Interviewer: A phenylalanine sits among the strands of this site on a YaeQ family protein from Pseudomonadota. The target reads: MALKATIFKVDLQVADLDRGHFADYALTIARHPSETDERMMVRLLAFALYASEDLSFGKGISTDDEAALWEIDPSGVIRLWIELGLPDETRLRKASHKADRAALITFGGRGVDVWWRTNAEALKRFGNLEVWQITPEDGAALAGLAERKMKFSCTLQEGTVYFEGLELHPIRLQ

The starting minibinder, 75 residues long, reads: SNLSPEEKARLARKLTRNIKVFAAQKILVAEAMKKVAKIEDREKRRKYSAHLERIMEKLKGQTREAKRALREVTA

In silico complex, binder last:
Amino acid sequence: MALKATIFKVDLQVADLDRGHFADYALTIARHPSETDERMMVRLLAFALYASEDLSFGKGISTDDEAALWEIDPSGVIRLWIELGLPDETRLRKASHKADRAALITFGGRGVDVWWRTNAEALKRFGNLEVWQITPEDGAALAGLAERKMKFSCTLQEGTVYFEGLELHPIRLQ
Amino acid sequence: SNLSPEEKARLARKLTRNIKVFAAQKILVAEAMKKVAKIEDREKRRKYSAHLERIMEKLKGQTREAKRALREVTA
Repeated sequence: MALKATIFKVDLQVADLDRGHFADYALTIARHPSETDERMMVRLLAFALYASEDLSFGKGISTDDEAALWEIDPSGVIRLWIELGLPDETRLRKASHKADRAALITFGGRGVDVWWRTNAEALKRFGNLEVWQITPEDGAALAGLAERKMKFSCTLQEGTVYFEGLELHPIRLQ
Repeated sequence: SNLSPEEKARLARKLTRNIKVFAAQKILVAEAMKKVAKIEDREKRRKYSAHLERIMEKLKGQTREAKRALREVTA
């Protein structure tokens, strides 16, 4: 018996003062049965951070040829490839090679520190890759917002994210 | 109410933080509204202003709800 994704609906209002981007998004997010609420909400935060009309979610669980989120222009060029979690270097090399820009949003607490110490040197060679950390406290706060229908506002300025009553501070690792 | 003194204290701290975050966000949105009002392209100016006004309206409502809840928890 195949397990089905749980469908979440999100009305997201974005005011990104760093990019000058102001838009509303009506999103449908499929949470895979193996996906935690924290990971789903980090996907939504990543959408807000990089929001554009051409940005879309992948199929929820990464495959070899799909990003967690990606921005693909009308001509088929991958402008931005976003990964979440703690992927291996091979995965990030693919993202960096296939897209104009790549981003990794890490989360999950103590595992991030160990992963970063192990991988940081190797990742420096990917000049188009930026790496962020969502702190354990911010990740837990985001997870706590998950519900089937969500209406959120998000304001971004100088790296600080004001998200539905939360003040989030993503840490730039690279 | 049904909450322990410790649960009430935790909720009051969360609500107080939320109210501070909403206030900071309203300041940033109001600043953005001033900048957007100066945009020469009138279609972009109208679109961005309307968007920021909707955000401000939501923030005002969230602030009222959080303040109400805080009063109930600390009553």

How do they meet?

Designer: Two binder helices lie across the strands. The first touches target Thr155 and Tyr162; the second covers that phenylalanine, target Phe22, and reaches Glu164. Every structure and binding outcome here is computed, not measured.

Interviewer: What does Leu28→Gln do in the binder's first helix?

Designer: It is predicted to be harmful. Leucine rests against target Leu17, Thr155, Gln157 and Tyr162. The variant has no reliable placement, but a polar amide probably suits this partly greasy patch poorly.

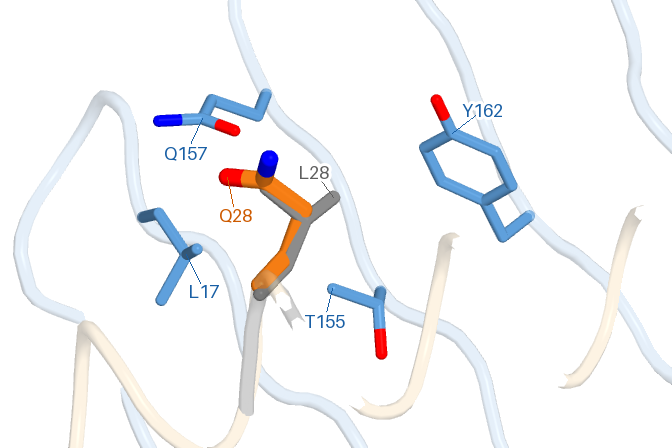
Leu28→Gln overlaid on the parent's pose, with the old side chain gray, the new orange, and target Leu17, Thr155, Gln157 and Tyr162 blue. These views use one predicted model apiece and draw its polar contacts as dashes; some don't hold up in repeat predictions, and the text doesn't count them.

Interviewer: And Gln25→Arg, a turn away?

Designer: Also harmful in the prediction. Glutamine hydrogen-bonds to target Thr155 and lies against Tyr162. With arginine the pose is uncertain; its longer, charged side chain may not fit.

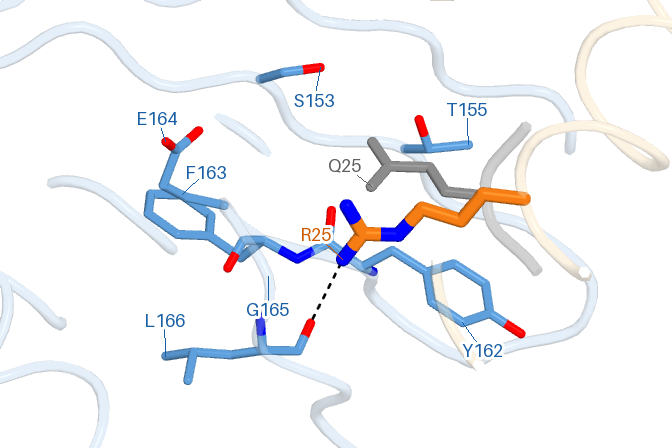
Gln25→Arg near target Ser153, Thr155 and Tyr162.

Interviewer: What about Leu52→Trp, in the second helix?

Designer: That is predicted to be very harmful. Leucine leans on target Phe22. The bulky indole plausibly crowds that spot, though no dependable pose shows this.

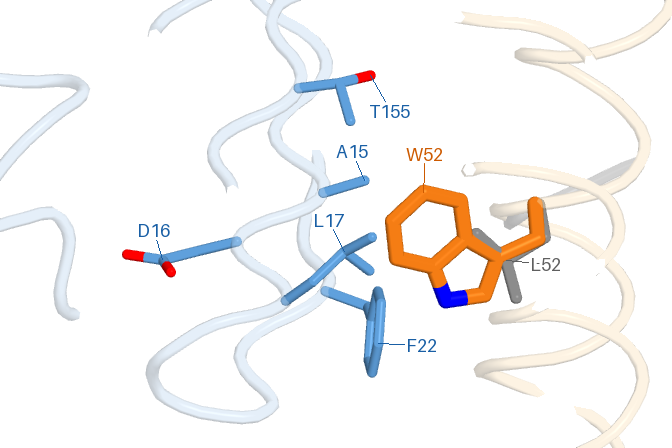
Leu52→Trp overlaid on the parent's pose, near target Ala15, Leu17 and Phe22.

Interviewer: Ile55→Gln?

Designer: The edit is predicted to be helpful, so this variant becomes the parent, the design that further edits build on. Isoleucine touches target Gln13 and Ala15, whereas glutamine hydrogen-bonds to Ser153, Thr155 and the Cys154 backbone. In this setting, an amide seems to satisfy polar groups that a hydrocarbon cannot.

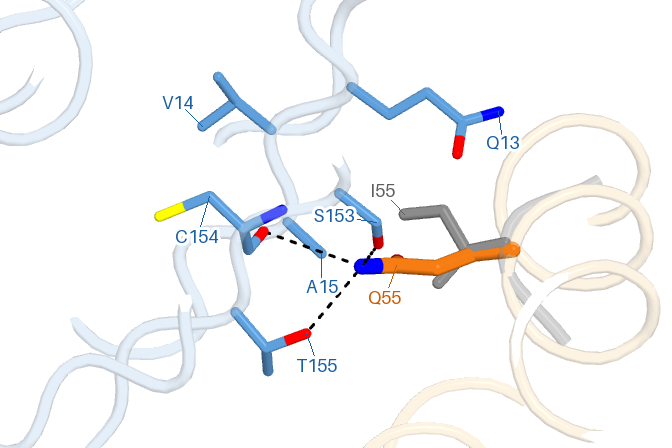
Ile55→Gln with target Gln13, Ser153, Cys154 and Thr155.

Interviewer: How does Leu52→Phe/Gln55→Met fare?

Designer: The pair comes out very harmful to predicted binding, with no trustworthy pose. Methionine gives up the amide's hydrogen bonds, and phenylalanine adds bulk beside target Phe22. Either could be responsible.

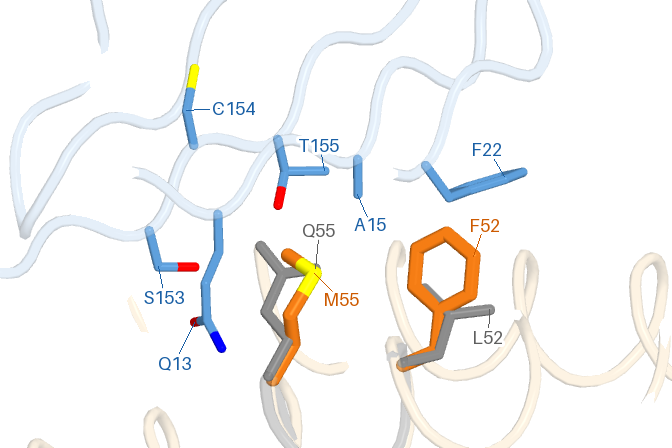
Leu52→Phe/Gln55→Met overlaid on the parent's pose, near target Phe22, Ser153 and Thr155.

Interviewer: And His51→Phe/Leu52→Trp?

Designer: Again, predicted to be very harmful. Histidine touches target Phe22 and Ala23 and hydrogen-bonds to Asp24, a bond phenylalanine cannot make. The variant's placement is unclear, and tryptophan alone does comparable damage, so this says little about position 51.

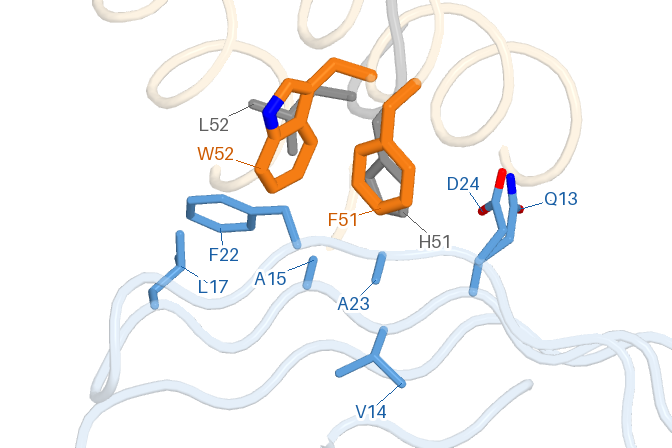
His51→Phe/Leu52→Trp beside target Phe22, Ala23 and Asp24.

Interviewer: Further along that helix, Lys58→Tyr?

Designer: This is predicted to be very helpful and is carried forward. Tyrosine keeps lysine's hydrogen bond to the target Lys151 backbone and its contact with Ser153. It adds packing against Gln13, Lys151 and Glu164, plus a hydrogen bond to Glu164. A flat ring with a polar tip appears well suited to these strands.

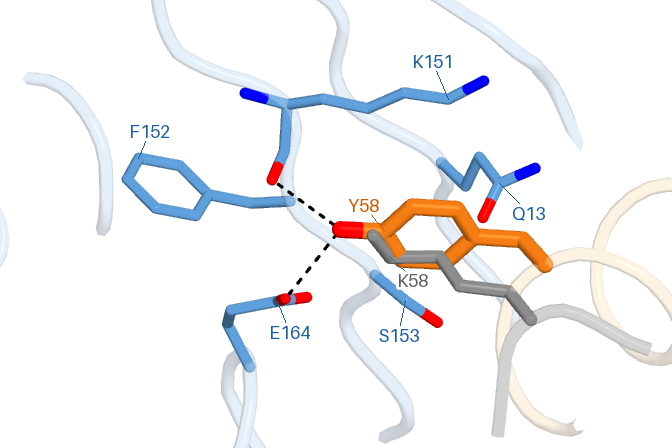
Lys58→Tyr among target Gln13, Lys151, Ser153 and Glu164.

Interviewer: What of Tyr48→Met/Gln55→Ile?

Designer: Together they are predicted to be harmless, with no gain, so the parent stays. Methionine covers target Phe22 as tyrosine does. Isoleucine keeps the contact with target Gln13 but loses glutamine's hydrogen bonds. Those may matter less with binder Tyr58 present, or methionine may compensate.

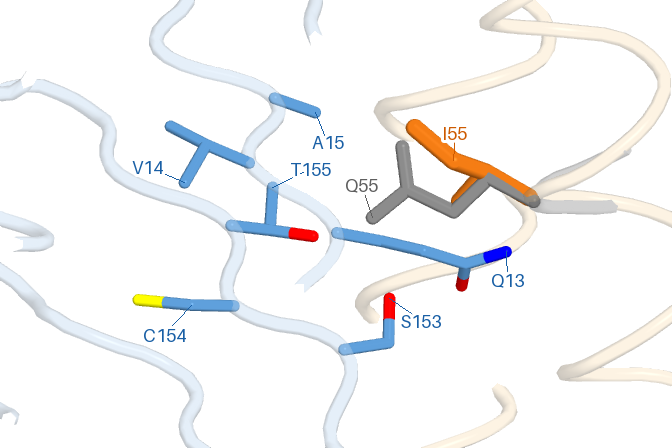
Gln55→Ile near target Gln13, Ser153 and Thr155.

Interviewer: His51→Val/Tyr58→Arg?

Designer: Predicted binding is about level, making the pair harmless, and it is not kept. Valine still touches target Phe22 and Ala23 but loses histidine's hydrogen bonds. Arginine forms a salt bridge with target Asp11 and bonds to the Asp11 and Phe152 backbones, perhaps replacing what the ring supplies.

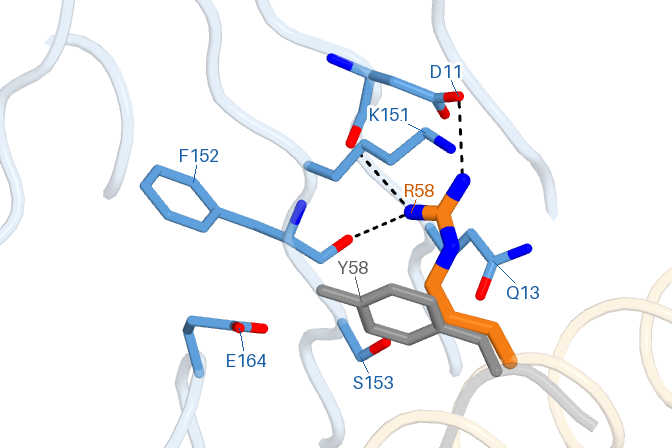
Tyr58→Arg with target Asp11, Gln13 and Phe152.

Interviewer: How about Arg54→Lys/Leu59→Tyr?

Designer: That combination is predicted to be harmful. Lysine preserves the salt bridge to target Asp24. Where leucine only touches target Ser153, tyrosine hydrogen-bonds to it and to Thr155, while binder Gln25 trades its Ser153 bonds for other contacts. Competition for that serine is possible, but neither edit is isolated.

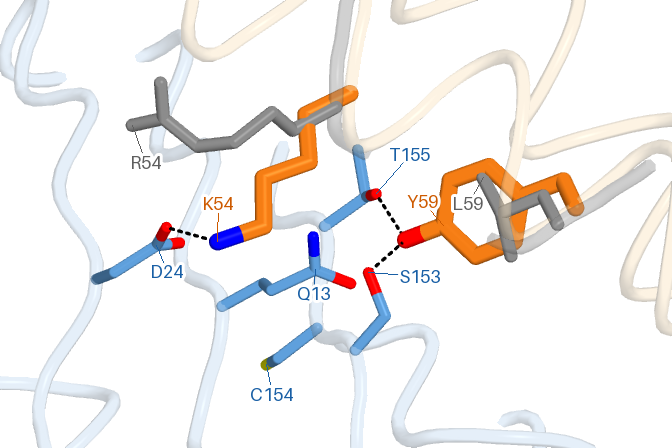
Arg54→Lys/Leu59→Tyr near target Asp24, Ser153 and Thr155.

Interviewer: And Tyr58→Gln?

Designer: Very harmful, by the prediction. Glutamine still reaches target Gln13 and Lys151, but loses Ser153 and Glu164. A smaller polar side chain apparently cannot span the same surface.

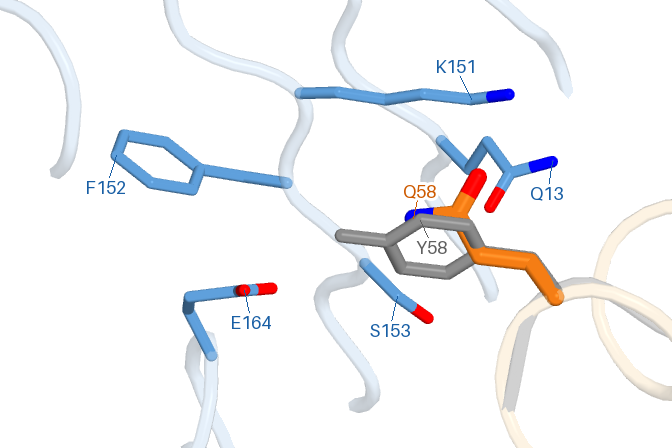
Tyr58→Gln with target Gln13, Lys151 and Glu164.

Interviewer: What happens with Leu28→Ala/His51→Val, one edit in each helix?

Designer: The pair is predicted to be helpful and becomes the parent. Of their old target partners, alanine keeps only Leu17, and valine only Phe22 and Ala23. Binder Gln55 leaves target Ser153 and Cys154 to take over histidine's bonds to Asp24 and the Val14 backbone. Smaller side chains may let the helices settle better, but the contacts do not clearly explain the gain, and neither edit earns the credit alone.

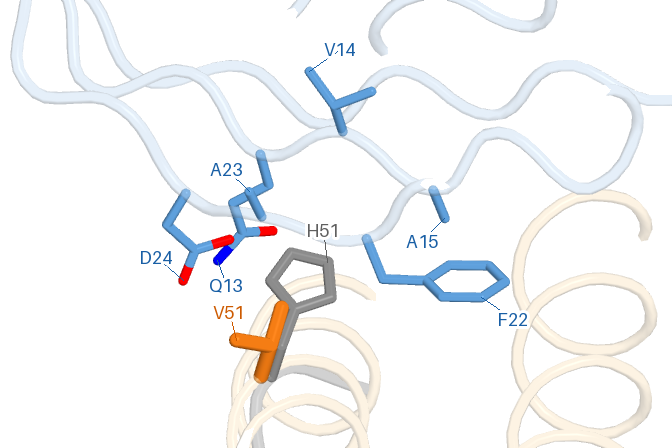
His51→Val beside target Val14, Phe22, Ala23 and Asp24.

Interviewer: On that parent, Gln55→Val?

Designer: It is predicted to be harmless, though no improvement, so glutamine stays. Valine touches target Gln13 but drops the bonds to Val14 and Asp24, which suggests they are dispensable here.

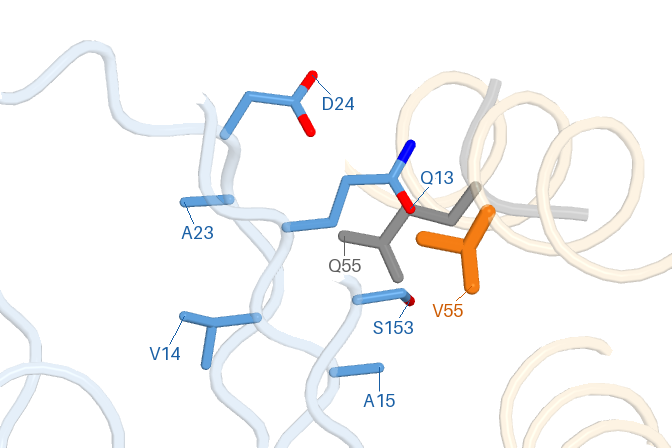
Gln55→Val near target Gln13, Val14 and Asp24.

Interviewer: What about the binder's own Phe22, in Phe22→Glu/Tyr58→Asn?

Designer: The predicted effect is harmful. Binder Phe22 lies on the target loop at Glu164 and Gly165; glutamate makes no lasting contact, perhaps repelled by the like charge. Asparagine replaces tyrosine's broad contacts with a hydrogen bond to target Gln13. Both losses could contribute.

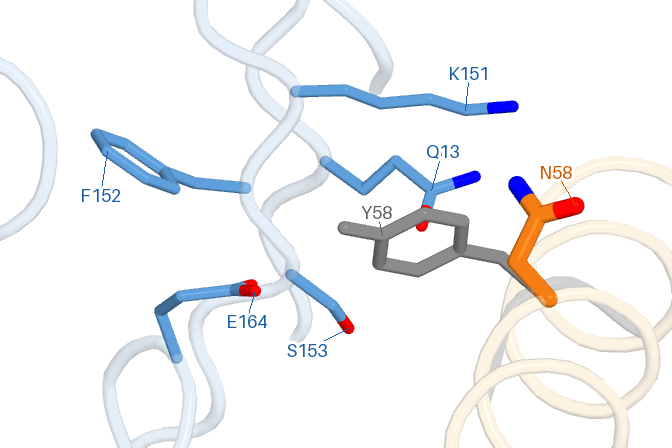
Tyr58→Asn with target Gln13, Lys151 and Glu164.

Interviewer: And Phe22→His/Glu31→Met, both in the first helix?

Designer: They are predicted to be harmless, leaving the parent unchanged. Histidine only grazes that target loop, and methionine swaps a hydrogen bond to target Gln157 for faint contact with it and Leu17. The original contacts seem to contribute little.

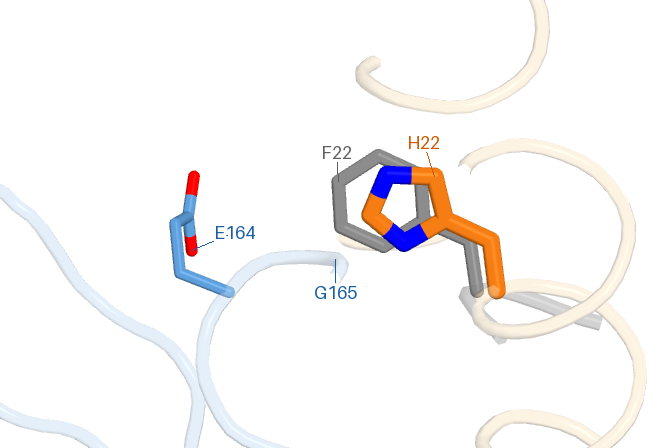
Binder Phe22→His beside target Glu164 and Gly165.

Interviewer: Asn18→Met, earlier in that helix?

Designer: Harmless too, with predicted binding about the same, and it is not adopted. Asparagine rests on target Gly165, while methionine just brushes Glu164 and Gly165, apparently finding little to grip.

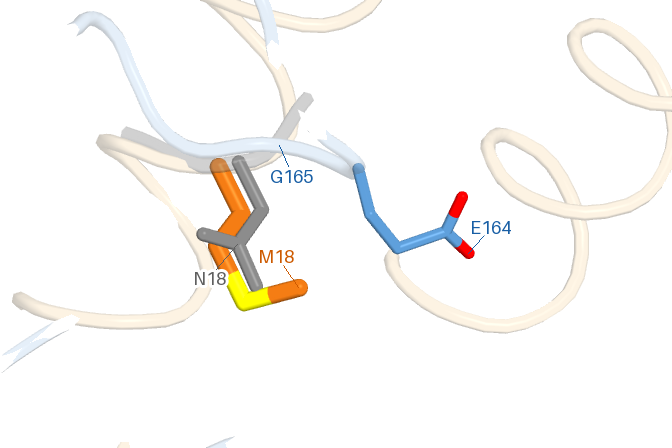
Asn18→Met near target Glu164 and Gly165.

Interviewer: Which design ranks best overall?

Designer: The one carrying Leu28→Ala/His51→Val/Ile55→Gln/Lys58→Tyr. Its interface is confidently modelled, and its predicted binding is far better than the start's. It reads: SNLSPEEKARLARKLTRNIKVFAAQKIAVAEAMKKVAKIEDREKRRKYSAVLERQMEYLKGQTREAKRALREVTA

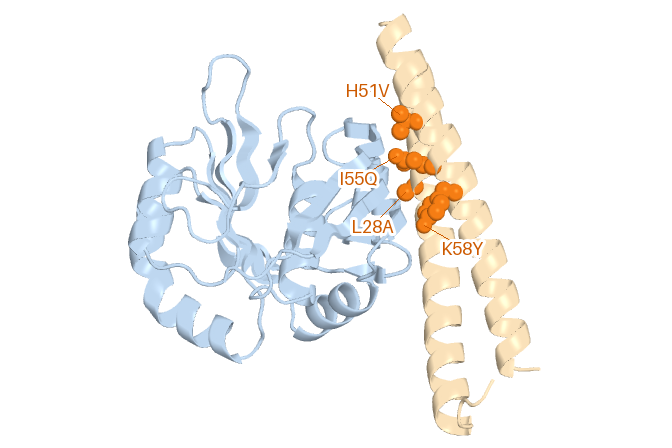
The final complex, with the target pale blue, the binder pale orange, and side chains that differ from the start as orange spheres.

Interviewer: So what does this target want from a binder?

Designer: The predictions favor tyrosine at binder position 58, spanning target Gln13, Lys151, Ser153 and Glu164. Arginine may substitute, though it appears only in a paired edit. They also favor Leu52 against target Phe22, Gln25 bonding to target Ser153 and Thr155, and small nonpolar side chains at positions 28 and 51 together. Binder Arg54 supplies a salt bridge to target Asp24. Glutamine suits position 55, but valine does as well once the other edits are present, and positions 18, 22, 31 and 48 show some tolerance.

They disfavor tryptophan at binder position 52, arginine at 25, and glutamine at 28 or 58. On the weaker evidence of paired edits, they also argue against phenylalanine at 52, glutamate at 22, asparagine at 58 and tyrosine at 59.